The site on this tegument protein poses a problem of mixed chemistry: acidic and basic side chains lie among exposed aromatic rings and methionines, across strands, loops and short stretches of helix. A binder has to cover the nonpolar patches while giving partners to the charges beside them. All structures and binding effects described here are computed, not measured.

Target sequence: MTEIEKLDAMLTELHVNHDLHRRFPEMDKDFSDKDWGWQVTVNDKNFGGNWDAICGYGSYGFKQGLLEVMGNIRDDNGVEGWLTAEQVVEIARKAGQQT

Starting design, an 84-residue minibinder: SEVEEKLKETSREVIKENPGLSAEELILIILKKQREITSKVVREKLKKGEIDNDEAYKLRGKYRDMSYIIAYKLVKEYKERLKQ

This is the structural model for those sequences.
Amino acid sequence: MTEIEKLDAMLTELHVNHDLHRRFPEMDKDFSDKDWGWQVTVNDKNFGGNWDAICGYGSYGFKQGLLEVMGNIRDDNGVEGWLTAEQVVEIARKAGQQT
Amino acid sequence: SEVEEKLKETSREVIKENPGLSAEELILIILKKQREITSKVVREKLKKGEIDNDEAYKLRGKYRDMSYIIAYKLVKEYKERLKQ
Repeated sequence: MTEIEKLDAMLTELHVNHDLHRRFPEMDKDFSDKDWGWQVTVNDKNFGGNWDAICGYGSYGFKQGLLEVMGNIRDDNGVEGWLTAEQVVEIARKAGQQT
Repeated sequence: SEVEEKLKETSREVIKENPGLSAEELILIILKKQREITSKVVREKLKKGEIDNDEAYKLRGKYRDMSYIIAYKLVKEYKERLKQ
């Protein structure tokens, strides 16, 4: 089970409003020679608000199968990479407790 | 758009300055420089009050996707021209 698949499963278990989809699905033919990978998008005010995690060509940690997050769960509203699914959930859980 | 043209210009400059690098190496350098450009654009719009934090997040996402597409296409075109 990949880290993005683990994240999807954990968010489902926690009943977090989220979606798992391919990155650049409309460009698959033009982008088929690279693994552009998957994205989880989250829109849940009780779980960090609006944020996403990606794992694919060019994302921080892609070569290690690790996740890059961006959005409102970051203190600086920036990007953090090289995260496990568990680390991402913990970051988002802490952000939700501060609302 | 102005941001789109700047991202293309940056990509071409990196390609020109680094002729011996692989496509993967070029793309990673380009993406890093593009993120610096787009982060500055979003920060300036926030300071001017043109967008709020939710709009900033959406704009960063749009620019991230645009950056990937531009970097990949331009590097691929360059490498294809070398084969001719």

The binder meets the site with its second and third helices. Each step modifies the current lead, initially the starting design, and is judged against it.

The first step, E24D+Y57L+D65V, is expected to reduce affinity. In the lead, binder Glu24 pairs with target Lys63, and binder Asp65 lies against target Phe24. The binder's Tyr57, on helix 3, rests on target Asn50, Trp51, Met70 and Gly71 and hydrogen-bonds to Asp52. Leucine cannot make that bond, but the variant has no reliable pose to show which loss matters.

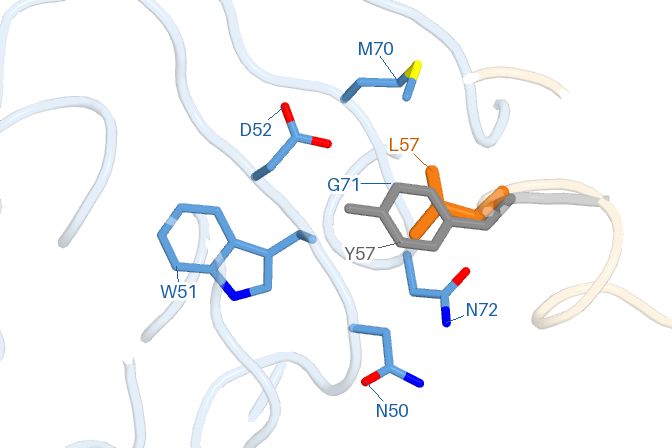
Y57L is overlaid on the earlier pose near target Asn50, Trp51, Asp52 and Met70, with the old side chain gray, the new one orange and target residues blue. Only one of the repeated predictions is pictured each time, with dashes for its possible hydrogen bonds; the text goes by what most predictions agree on, which may be fewer bonds.

With L31Y+G61D+R64L, predicted binding is greatly reduced. Binder Arg64 normally forms salt bridges with target Asp52 and Glu68 while leaning on Ile54 and Met70. The variant removes that charge, adds an acid nearby and enlarges the residue facing target Gly58. Any of these could hurt, and again the docking is uncertain.

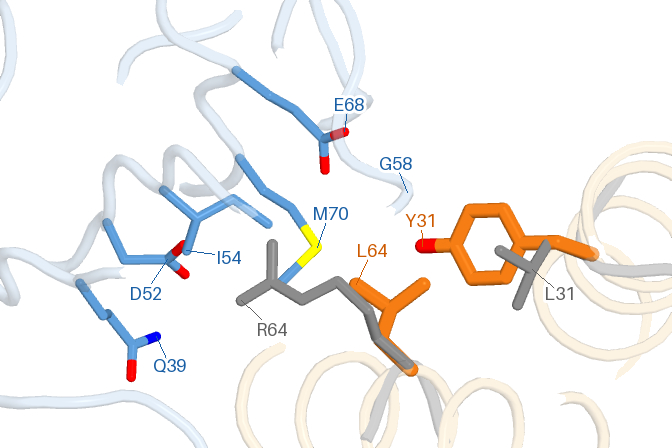
R64L and L31Y are overlaid on the earlier pose, with target Asp52, Ile54, Gly58, Glu68 and Met70.

R64Q+Y68L also reduces predicted binding. The glutamine leaves the acidic pair for target Gln39 and Phe24. The leucine keeps nonpolar contact with target Phe24 and Trp36 but lacks the tyrosine's hydrogen bond to the Gly58 backbone. The pose shifts, suggesting that these new contacts do not hold the helix as the old ones did.

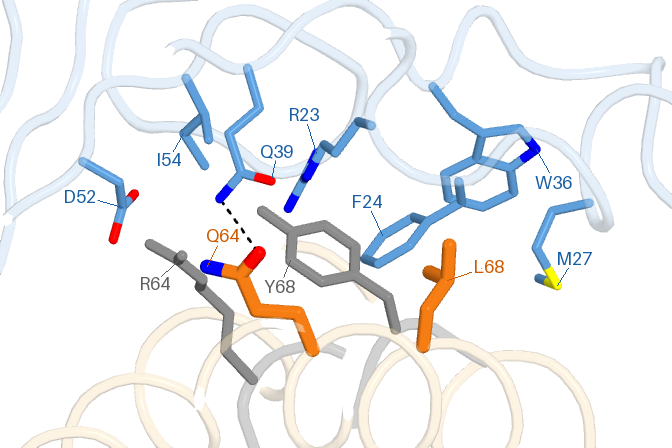
Y68L and R64Q are shown with target Arg23, Phe24, Trp36, Gln39 and Asp52.

Y57G+R64Q is expected to reduce affinity sharply. It strips both the ring and the positive charge that helix 3 presents to target Asp52 and Met70. No dependable pose emerges, plausibly because that patch is left with little to hold.

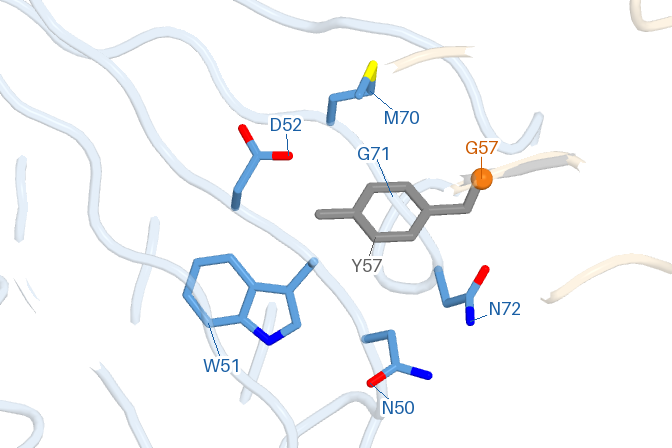
Y57G is overlaid on the earlier pose beside target Asn50, Trp51, Asp52, Met70 and Gly71.

K62A+Y68D is expected to enhance affinity. Binder position 62 makes no lasting target contact with either side chain. At 68, aspartate gives up much of the tyrosine's packing, keeps Trp36 and forms a salt bridge with target Arg23. Elsewhere, binder Asn53 and Arg60 gain polar contacts with target Asn77 and Asp76, respectively. Pairing Arg23 is the likeliest benefit, though neither substitution is tested alone. This becomes the current lead.

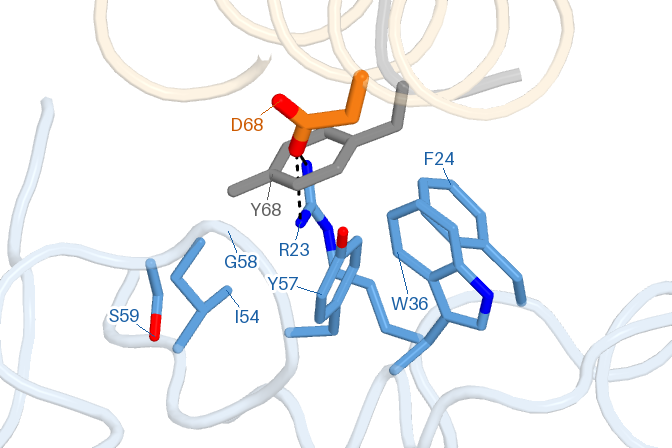
Y68D is shown with target Arg23, Phe24, Trp36 and Gly58.

Predicted binding is reduced for L31A+D65F+Y72F. Alanine only grazes target Gly58, where leucine made firm contact. Phenylalanine at 65 still meets target Phe24 but forfeits the salt bridge that Asp65 makes with Arg23 in this lead. At 72 the ring stays against target Lys34 and Trp36, but without its hydroxyl the hydrogen bonds to Asp33 and the Phe31 backbone vanish. Those polar groups probably earn their place.

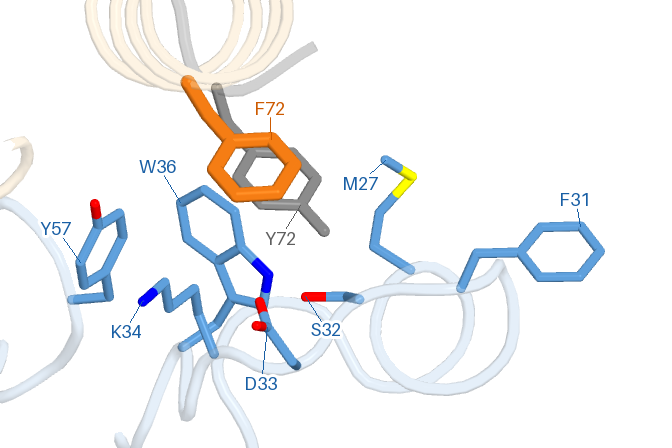
Y72F is shown with target Phe31, Asp33, Lys34 and Trp36.

L31V+N53A+R60K improves predicted binding. Valine makes only glancing contact with target Gly58 and Tyr60, and alanine drops the hydrogen bond to target Asn77. Binder Lys60 lies along target Met70 and Asn77 as arginine did, but bonds to the Asn77 backbone instead of Asp76. Binder Ile27 and Ile69 gain packing against target Tyr57 and Met27, respectively. The helices may sit better, although the contacts offer no clear explanation. All three substitutions carry forward into the current lead.

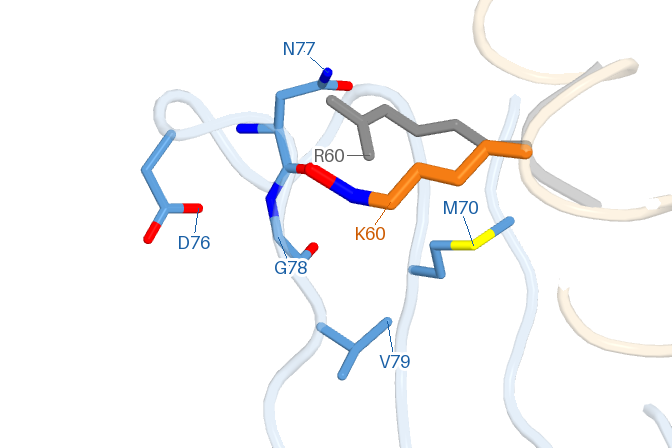
R60K is shown with target Met70, Asp76 and Asn77.

For I27E+R35L+D68P, predicted binding is strongly reduced. The glutamate keeps contact with target Tyr57 and adds a hydrogen bond to it. However, leucine at 35 on helix 2 loses the salt bridge to target Glu68, and proline loses the one to Arg23. Proline also lacks the backbone NH that a helix needs, so it may distort helix 3.

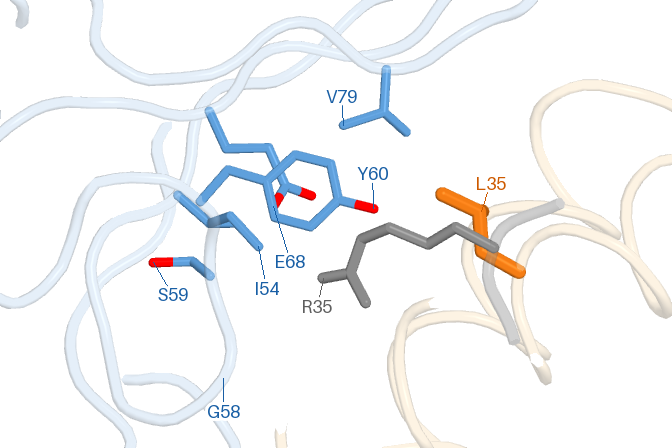
R35L is shown with target Tyr60, Glu68 and Val79.

V42H+R43T+R64E is expected to reduce affinity. Binder positions 42 and 43 have little or no target contact before or after. The charge reversal at 64 replaces two salt bridges with an acid close to target Asp52 and a hydrogen bond to Gln39. The binder docks differently, as repulsion from the acidic patch would suggest.

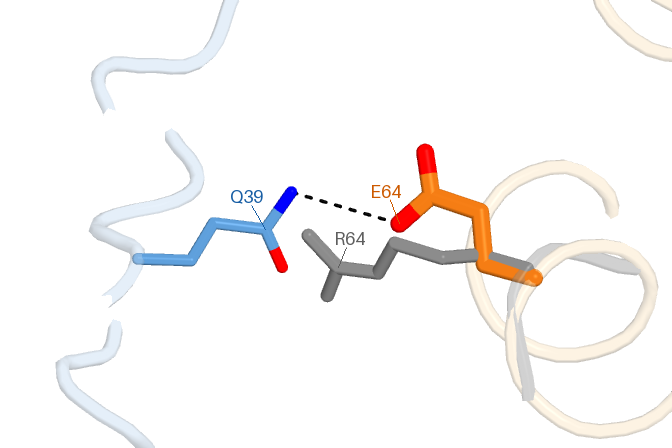
R64E is shown near target Gln39, with the old binder overlaid on the new pose.

A large reduction in predicted binding follows Y57N+R64Y. The asparagine retains only target Asn50 out of the tyrosine's broad footprint, while the new ring at 64 meets target Phe24 instead of the acids. The binder adopts another pose. Apparently neither a small polar group at 57 nor a neutral ring at 64 restores the original grip.

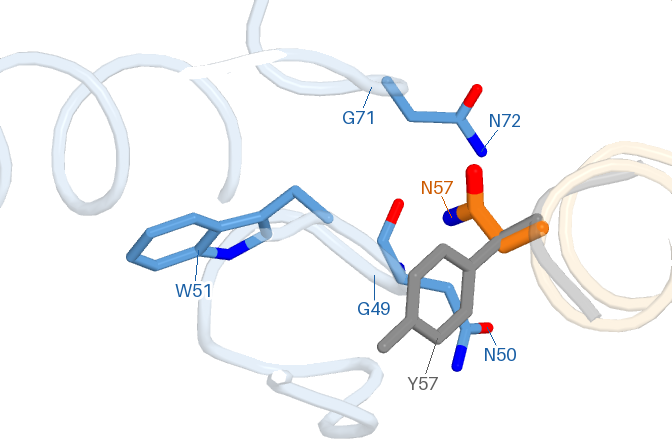
Y57N is shown with target Asn50, Trp51 and Gly71, with the old binder overlaid on the new pose.

K32W+Y57S+Y72L is expected to reduce affinity substantially. The tryptophan adds contact with target Tyr60 and a hydrogen bond to the Gly58 backbone. But serine reaches only target Gly71, and leucine, though still against Met27, Phe31 and Trp36, cannot bond to Asp33. The pose shifts, and the added ring seems unable to offset the loss of two tyrosines.

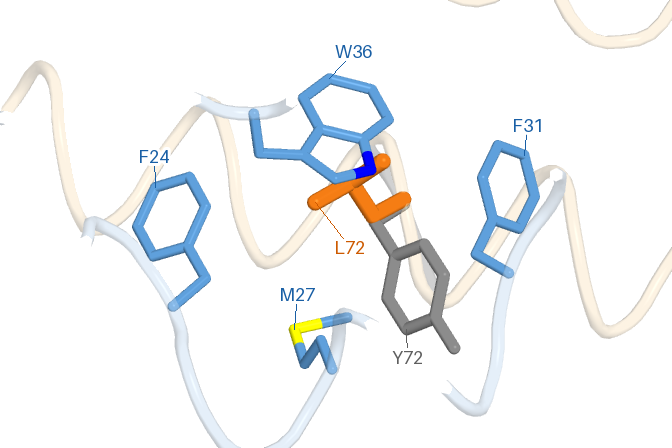
Y72L is shown with target Met27, Phe31 and Trp36, with the old binder overlaid on the new pose.

E24A+R43L reduces predicted binding. Binder Arg43 only brushed target Asn77, whereas alanine at 24 removes the salt bridge to target Lys63, making it the likelier cause. The pairing of binder Lys76 with target Asp33 also disappears.

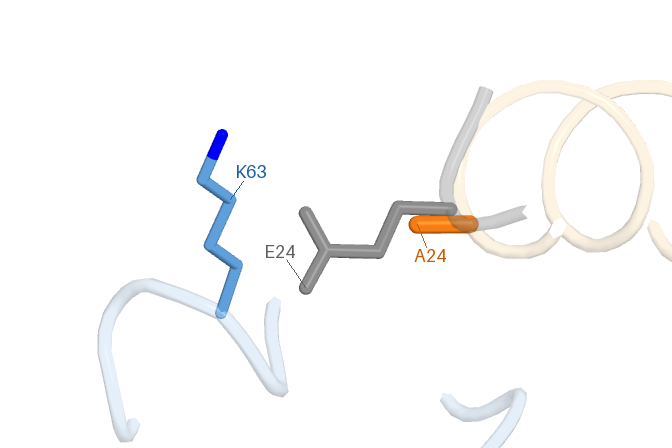
E24A is shown with target Lys63.

With R35F+K60R, predicted binding is markedly reduced. Phenylalanine abandons target Glu68 and Tyr60 and scarcely reaches Gly78 and Val79. Arginine at 60 keeps the packing but not the backbone hydrogen bond to target Asn77. Since earlier leads carried Arg60, suspicion falls mainly on position 35.

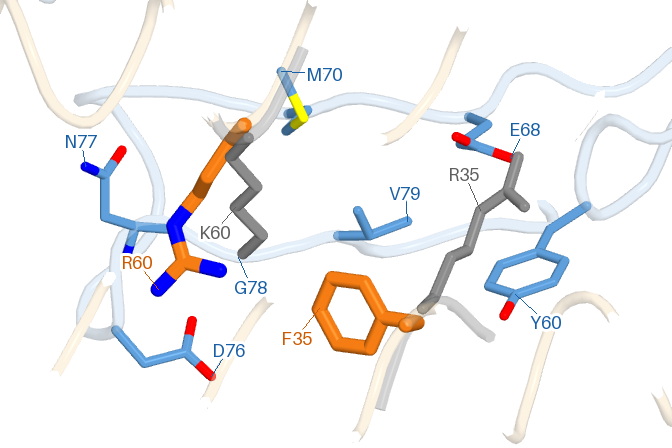
K60R and R35F are shown with target Tyr60, Glu68, Met70, Asn77 and Val79.

V31L+R35G+R64N is expected to reduce affinity severely. Glycine makes no steady contact and asparagine just grazes target Met70, so neither pairs with the target's acids. The pose shifts, taking the restored leucine to target Phe24. Earlier leads tolerated that leucine, which points to the missing arginines.

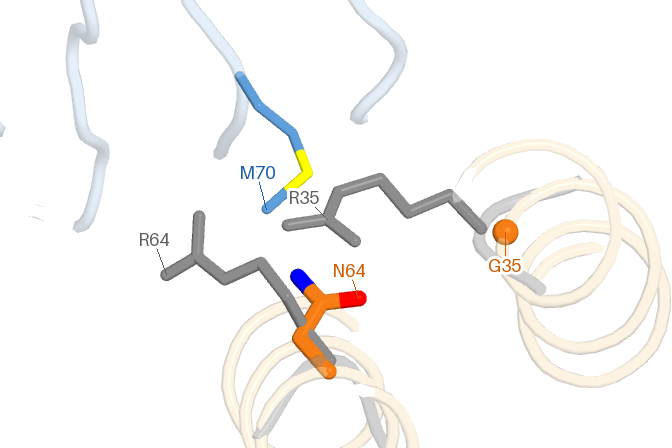
R64N and R35G are shown with target Met70, with the old binder overlaid on the new pose.

L28F+G61L leaves predicted binding essentially unchanged. Both positions had little or no contact. Now the phenylalanine rests on target Tyr60 and Trp82, and the leucine on target Met70. The bulk fits, but the contacts do not explain why it brings no gain, and the current lead stays.

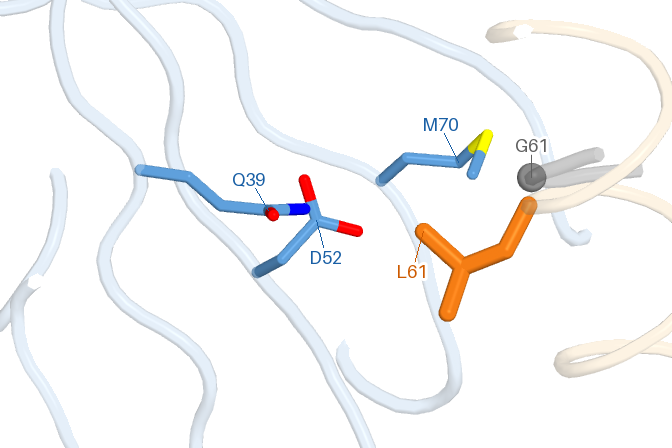
G61L is shown with target Gln39, Asp52 and Met70.

For K60P+K76R, predicted binding is reduced by a wide margin. Proline keeps target Met70 but loses Asn77, and arginine at 76 fails to retain the salt bridge to target Asp33. The binder's Tyr57 also loses target Asp52, Met70 and Gly71, suggesting that proline disturbs the neighboring turn of helix 3.

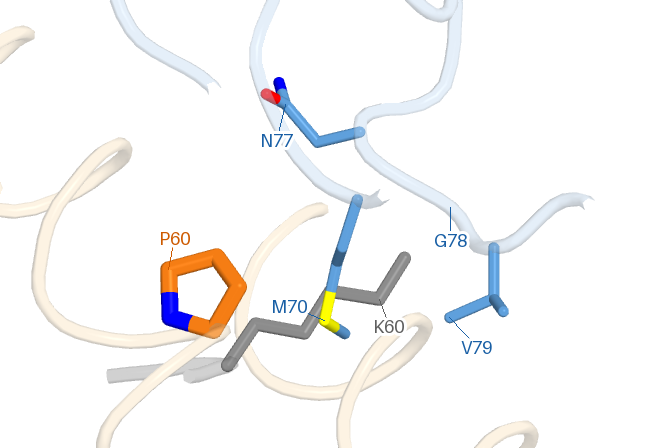
K60P is shown with target Met70, Asn77, Gly78 and Val79.

The best design overall carries L31V+N53A+R60K+K62A+Y68D. Its predicted binding is greatly improved over the start, and its interface is modelled with confidence.

Final sequence: SEVEEKLKETSREVIKENPGLSAEELILIIVKKQREITSKVVREKLKKGEIDADEAYKLKGAYRDMSDIIAYKLVKEYKERLKQ

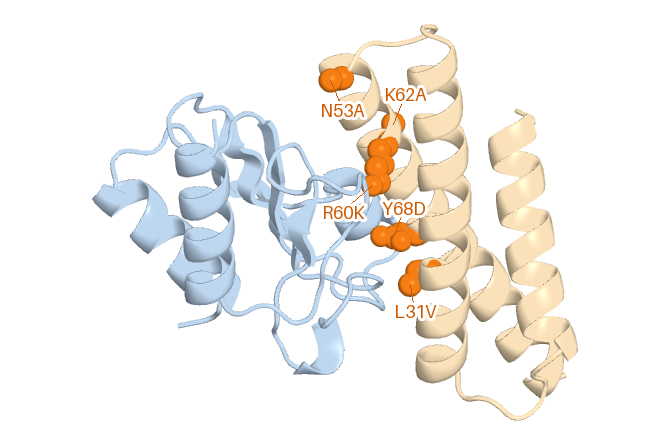
The final complex is shown with the target pale blue, the binder pale orange and the side chains that differ from the start as orange spheres.

The predictions favor a binder whose third helix carries tyrosines at 57 and 72, each combining a broad ring contact with a hydrogen bond, to target Asp52 and Asp33 respectively. Between them, binder Arg64 pairs with target Asp52 and Glu68, aspartates at 65 and 68 meet target Arg23, and Lys60 reaches target Met70 and Asn77. Further along, binder Ile69 covers target Phe24 and Met27, and Lys76 pairs with target Asp33. On helix 2, they favor Arg35 facing target Glu68, Glu24 facing target Lys63, and isoleucine at 27 against target Tyr57.

They disfavor shrinking either tyrosine, dropping the hydroxyl at 72, removing the positive charge at 35 or 64, and placing proline in helix 3. Extra bulk at 28 and 61 brings no predicted gain. Because the substitutions always come in groups, these preferences are inferences, best supported at 35, 57 and 64, where several different replacements all accompany weaker predicted binding.